Student: How does a binder grip a mostly helical site where greasy side chains lie beside lysines and serines? That is the problem this N-acetyltransferase from Nitrososphaerota poses for our nanobody.

The target sequence is MKNDEIFVKLRSVKKSDCIFLYDLLKERDPRANISHKKMPSFAQHVKFVMSKPYSKWYIIETFKNAVGSIYLTKDNEIGIFIKKDLHGKGIASLAINLLMKKHPRFRYLANVNPKNKKSIQFFKNQKFHLIQHTYELEK

The starting nanobody is QVQLQESGGGLVQAGGSLRLSCAASGSIASNDIVGWYRQAPGKQREFVAISLLTIKDYAGSVKGRFTISRDNAKNTVYLQMNSLEPEDTAVYYCNVLTDDADYWGQGTQVTVSA

In silico complex, binder last:
């Protein structure tokens, strides 16, 4: 009789997830963004979700509750976001391992803002290596 | 298979009000996305208002003047338009986005005279 095991599922994003994904985006530290983007309007967000922008896009669930989002782009780039109050519980680790099991690739990439120290450490713990720096010039 | 029919358009003087209605032939689920768009002569269709559950969003040009709402028991979506300006003259289209499909009405003309 064990009750301390975290069980994680991945299910495909649907239109009905637009609010959850928007709320998740609102929680995100601006330093987590790779592009210099402002918070989109809800209408812009809905248009983005419905465009099916990623090769694979999943809601991360525990016990039927949505707790985060994970995606894989056409270029094998992984993005992952967990609800703030659920950080530090190993959910992101479980989710990325499930994603890689479902979608084996020769390599995976992650684009991480250099100010996002938590994500940097997470991907290092997942054995990712730094391969490039991207520098921006805004005029 | 949802069919949408807008009504409530017409001619109104600047500063006036209109309420548009959009009747759906089938059930609108509470988590369906509803919206209003408009198209002025010679322009592309532009966003006006959108709603999902408790979230509502508006184009900047209509914020504070227009209010989207819905009555799920009547399968009807509304657009309350106040303080109308000649620049609001357009055909207004109702939109319902379900998990399966994107539905559009045929539009209702709104004309705001100076």

Tutor: Every structure and outcome here comes from a computer prediction of the interface, not from an experiment. Numbering runs sequentially along each chain, with no antibody scheme. Each design is compared with the incumbent, the best so far.

Student: The binder's L52, in CDR2, rests on the target's I19 and F42. Would I regret ordering L52Y?

Tutor: Probably; predicted binding gets worse. No reliable pose emerges, but the larger, more polar ring may fit this hydrophobic spot poorly.

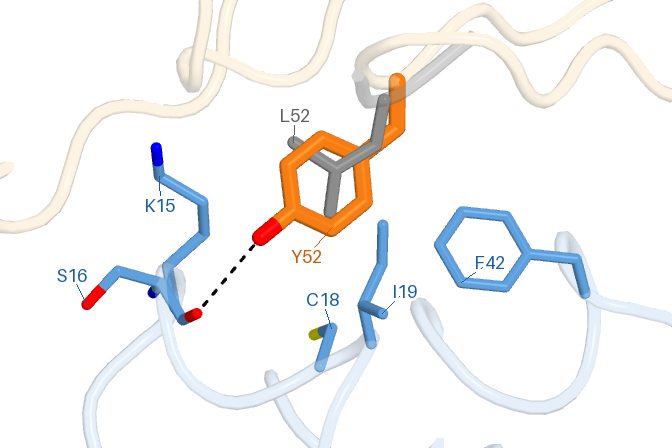
L52Y near the target's I19 and F42, with the old side chain gray, the new one orange and target residues blue. Throughout, dashed lines are the polar contacts of just the one model drawn; the discussion ignores those that don't recur across predictions.

Student: I33, in CDR1, lies against the target's K15 and V46. Does I33M make a weaker binder?

Tutor: Yes, much weaker in the prediction, with no dependable placement. A long, flexible methionine may not reproduce isoleucine's compact, branched shape.

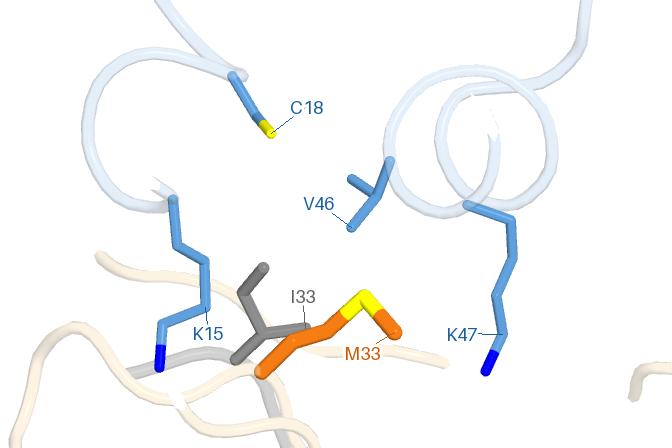
I33M beside the target's K15 and V46.

Student: CDR1's N31 makes a backbone hydrogen bond to the target's K15. Does N31E cost us anything?

Tutor: No cost; predicted binding holds, and the incumbent stays. E31 only grazes the target's S16. The binder's T98 gains a backbone hydrogen bond to K15 and its D99 gains hydrogen bonds to S16, but its D32 loses a salt bridge to K15 and D99 stops packing there. These changes may cancel.

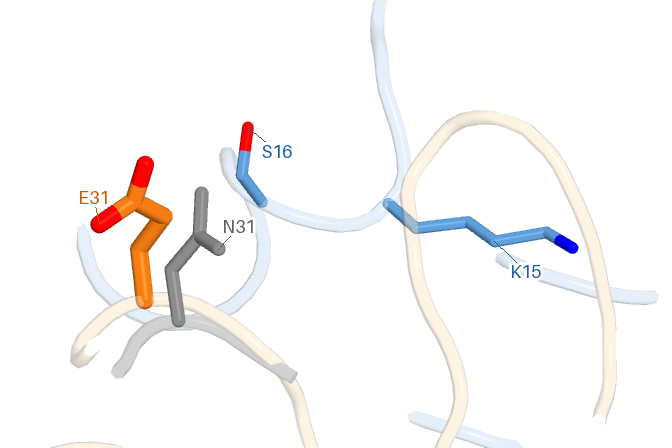
N31E near the target's K15 and S16.

Student: D57, in CDR2, hydrogen-bonds to the target's S41 and the backbone of F42 and A43, and touches F42. What is the effect of D57M?

Tutor: Negative, strongly so in the prediction, and the pose is uncertain. Aspartate suits the exposed backbone amides at the start of a helix, and methionine probably cannot replace those bonds.

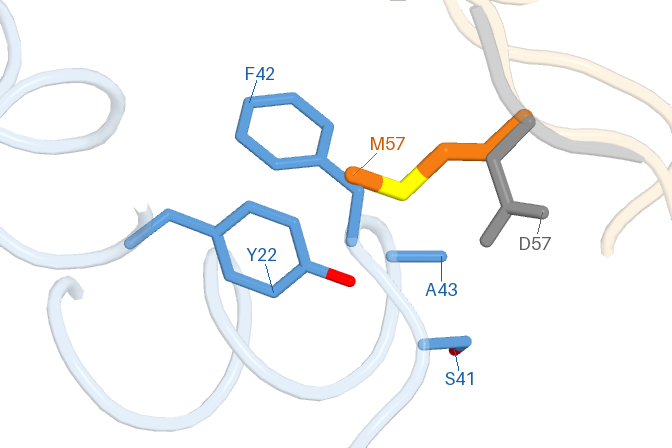
D57M laid onto the earlier design's pose, near the target's S41, F42 and A43.

Student: Back to N31 and its backbone bond to the target's K15. N31W: good idea or bad?

Tutor: Bad idea; expected binding drops. Without a trustworthy pose, I can only suggest that a bulky indole suits this polar edge poorly.

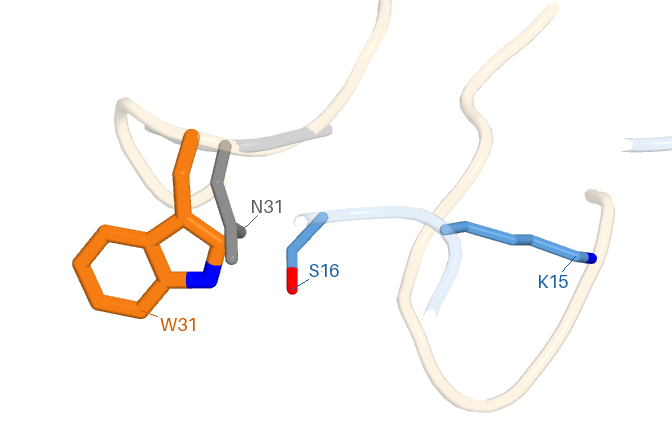
N31W near the target's K15 and S16.

Student: T98, in CDR3, just brushes the target's K15. Is T98N an order I'd regret?

Tutor: Probably; computed binding worsens, and no pose is convincing. So faint a contact doesn't explain it, though threonine might help shape the loop.

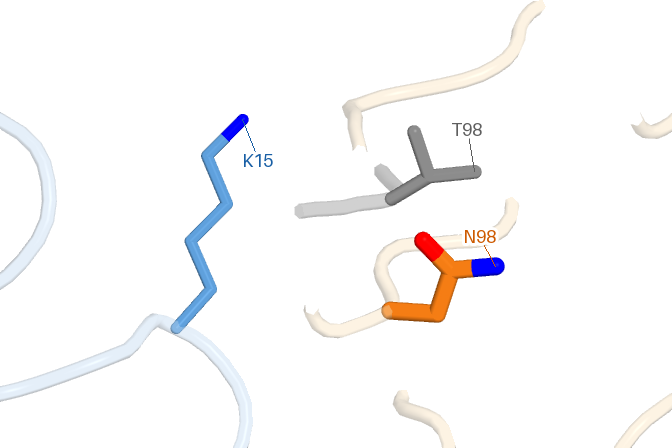
T98N beside the target's K15.

Student: D32, in CDR1, forms a salt bridge with the target's K15. Can you tell me whether D32L weakens binding?

Tutor: Yes, it is predicted to be far weaker. The placement is unclear, but leucine cannot pair with lysine's positive charge, which is the likely cause.

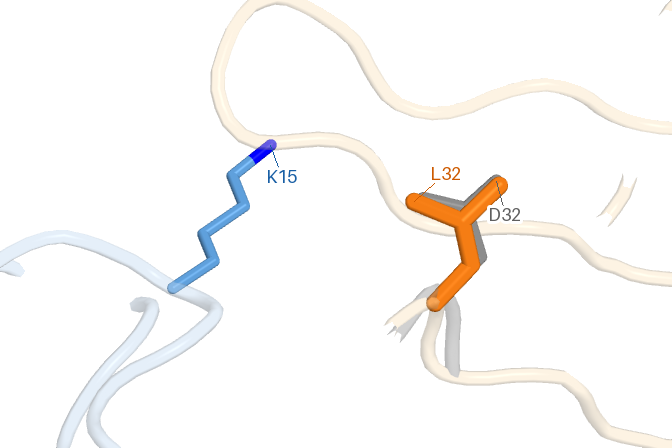
D32L beside the target's K15.

Student: Does I33L, at the residue touching the target's K15 and V46, cost us binding?

Tutor: Yes, modelled binding is lost, though less than with methionine, and the pose is again doubtful. Leucine has the same atoms as isoleucine but branches farther out, so shape seems to matter.

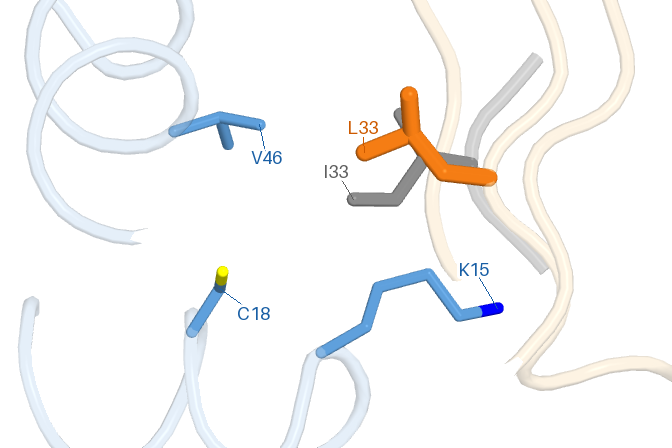
I33L near the target's K15 and V46.

Student: L97, in CDR3, sits against the target's M50. What does L97K do?

Tutor: Negative, and the predicted loss is large. No firm pose results. Lysine presumably brings an unwelcome charge to a greasy contact on a site already bearing lysines.

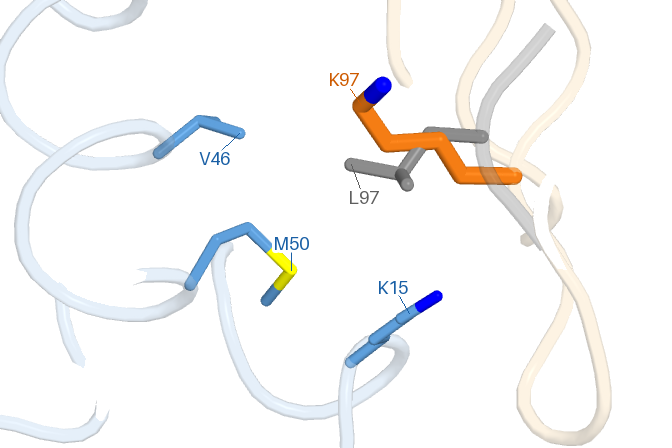
L97K near the target's K15, V46 and M50.

Student: I55, in CDR2, leans on the target's I19 and F42. Is I55V a good or bad idea?

Tutor: Good idea; predicted affinity rises, and this becomes the incumbent. V55 touches the same two residues, so the contacts don't explain the gain. Perhaps one carbon fewer lets the loop settle more comfortably.

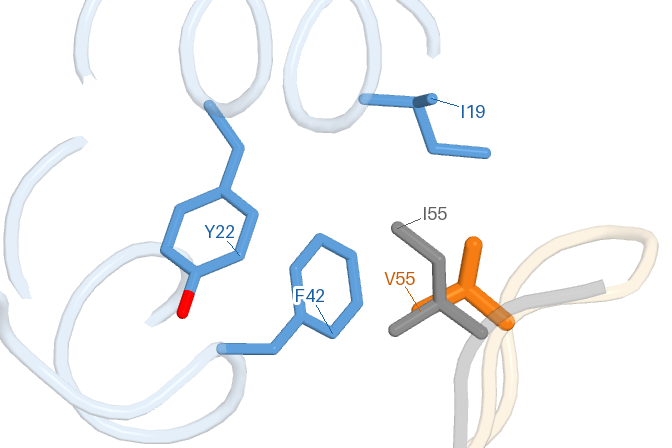
I55V near the target's I19, Y22 and F42.

Student: With V55 in place, take CDR2's I50, which contacts the target's A43 and V46. Would I regret I50Y?

Tutor: Very probably; predicted binding gets far worse, with no credible pose. Tyrosine may be too large to lie so close to the helix.

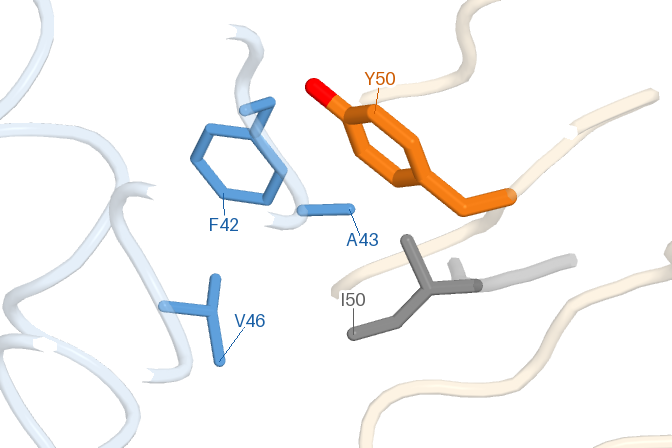
I50Y near the target's F42, A43 and V46.

Student: Returning to L52, against the target's I19 and F42, does L52N give a weaker binder?

Tutor: Yes, far weaker by prediction, and its position is unresolved. Asparagine is near leucine in size but polar. Taken with tyrosine, this suggests the spot wants a moderately sized hydrocarbon.

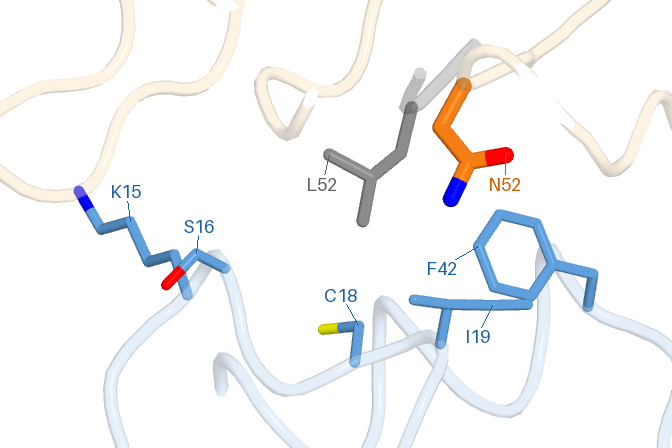
L52N near the target's S16, I19 and F42.

Student: Its neighbor L53 touches the target's I19. Is there a cost to L53T?

Tutor: Yes, computed binding falls. T53 still meets I19, but being shorter and more polar, it probably covers that hydrophobic side chain less well.

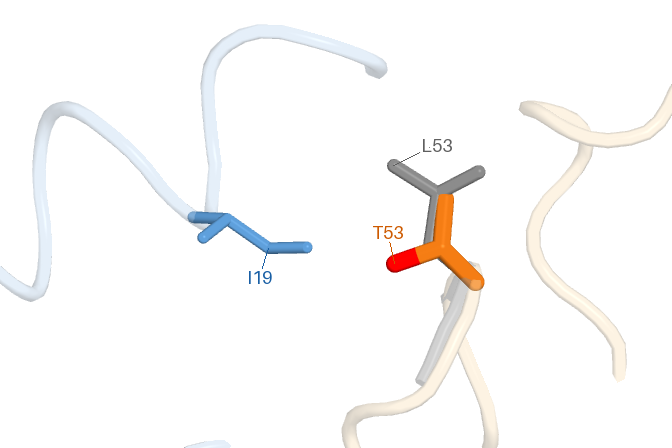
L53T beside the target's I19.

Student: In the incumbent, CDR3's D99 packs against the target's K15, hydrogen-bonds to its backbone and forms a salt bridge with it. What is the effect of D99A?

Tutor: Sharply negative in the prediction, leaving no believable pose. Alanine has neither the charge nor the hydrogen-bonding side chain, so it likely gives up much of that hold.

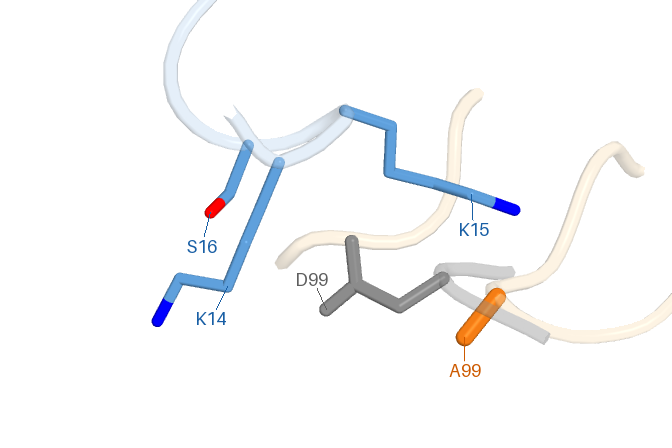
D99A near the target's K14, K15 and S16.

Student: N31 now rests against the target's S16. N31D: good idea or bad?

Tutor: Good idea; expected affinity rises, making N31D+I55V the incumbent. D31 packs against the target's K15 and adds a salt bridge to it. Charge alone seems insufficient, since glutamate gave no gain on the starting design. The shorter aspartate may position its carboxylate better.

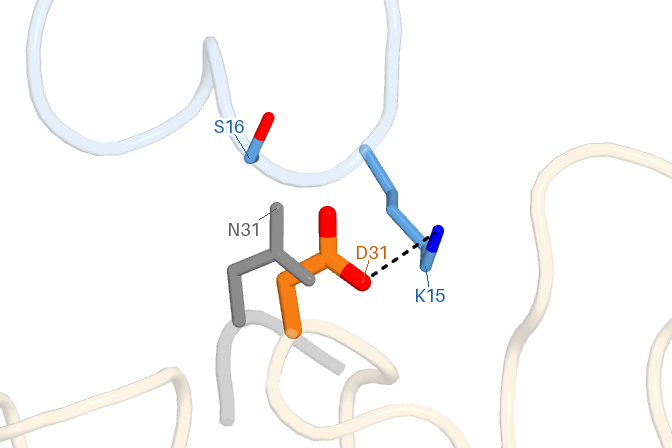
N31D near the target's K15 and S16.

Student: In this incumbent, I33 reaches the target's K15, V46 and M50. Would I regret ordering I33V?

Tutor: Probably; predicted binding gets worse. V33 keeps only V46. The binder's D57 also loses its hydrogen bond to the target's A43 backbone, and its D99 loses touch with the target's K14. Valine retains the branching but apparently lacks the reach.

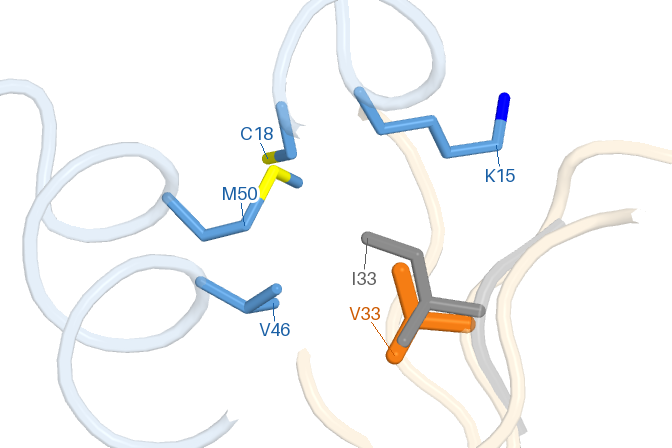
I33V near the target's K15, V46 and M50.

Student: L97 still lies on the target's M50. Does L97M make the binder weaker?

Tutor: Not weaker; stronger, in fact, by prediction, so it joins the incumbent. M97 has the same partner, and the contacts alone don't show why it helps. A flexible side chain that, unlike lysine, is uncharged may mold better to M50.

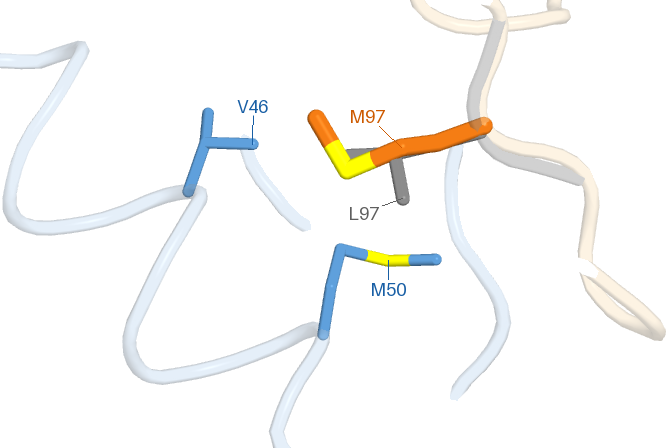
L97M near the target's V46 and M50.

Student: D99 now touches the target's K14 and K15, keeping its backbone hydrogen bond and salt bridge to K15. Does D99N cost anything?

Tutor: Yes, modelled binding declines. N99 retains the packing and hydrogen bond but loses the salt bridge, so the charge itself appears to count. Alanine's larger loss suggests the other interactions contribute too.

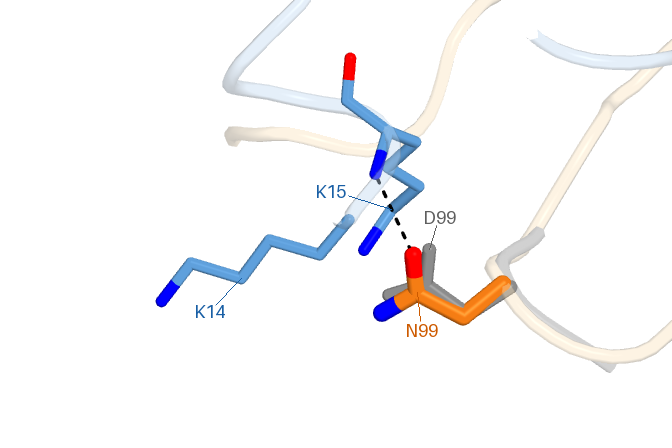
D99N near the target's K14 and K15.

Student: Which design comes out best overall?

Tutor: N31D+I55V+L97M, which is predicted to bind far better than the start and has a confidently modelled interface.

Its sequence is QVQLQESGGGLVQAGGSLRLSCAASGSIASDDIVGWYRQAPGKQREFVAISLLTVKDYAGSVKGRFTISRDNAKNTVYLQMNSLEPEDTAVYYCNVMTDDADYWGQGTQVTVSA

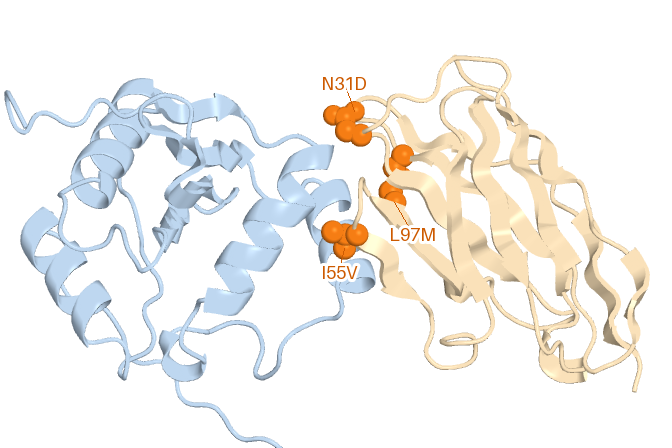
The final complex, with the target pale blue, the binder pale orange and side chains that differ from the start as orange spheres.

Student: So what does this target want from a binder?

Tutor: The predictions favor acids around the target's K15, supplied by the binder's D31, D32 and D99. They also favor keeping the binder's D57, which hydrogen-bonds to the backbone of the target's F42 and A43.

Between those polar anchors, they favor closely fitted hydrophobic side chains. The binder's L52, L53 and V55 cover the target's I19, with L52 and V55 also on F42. Its I50 meets the target's A43 and V46, I33 spans K15, V46 and M50, and M97 lies on M50. The binder's framework F47 touches A43 but is untested.

The predictions argue against removing the acids at binder positions 32, 57 and 99, placing large aromatics at 31, 50 or 52, and putting polar or charged groups at 52, 53 or 97. T98 is best kept, and so is I33, where even close relatives of isoleucine lower predicted binding.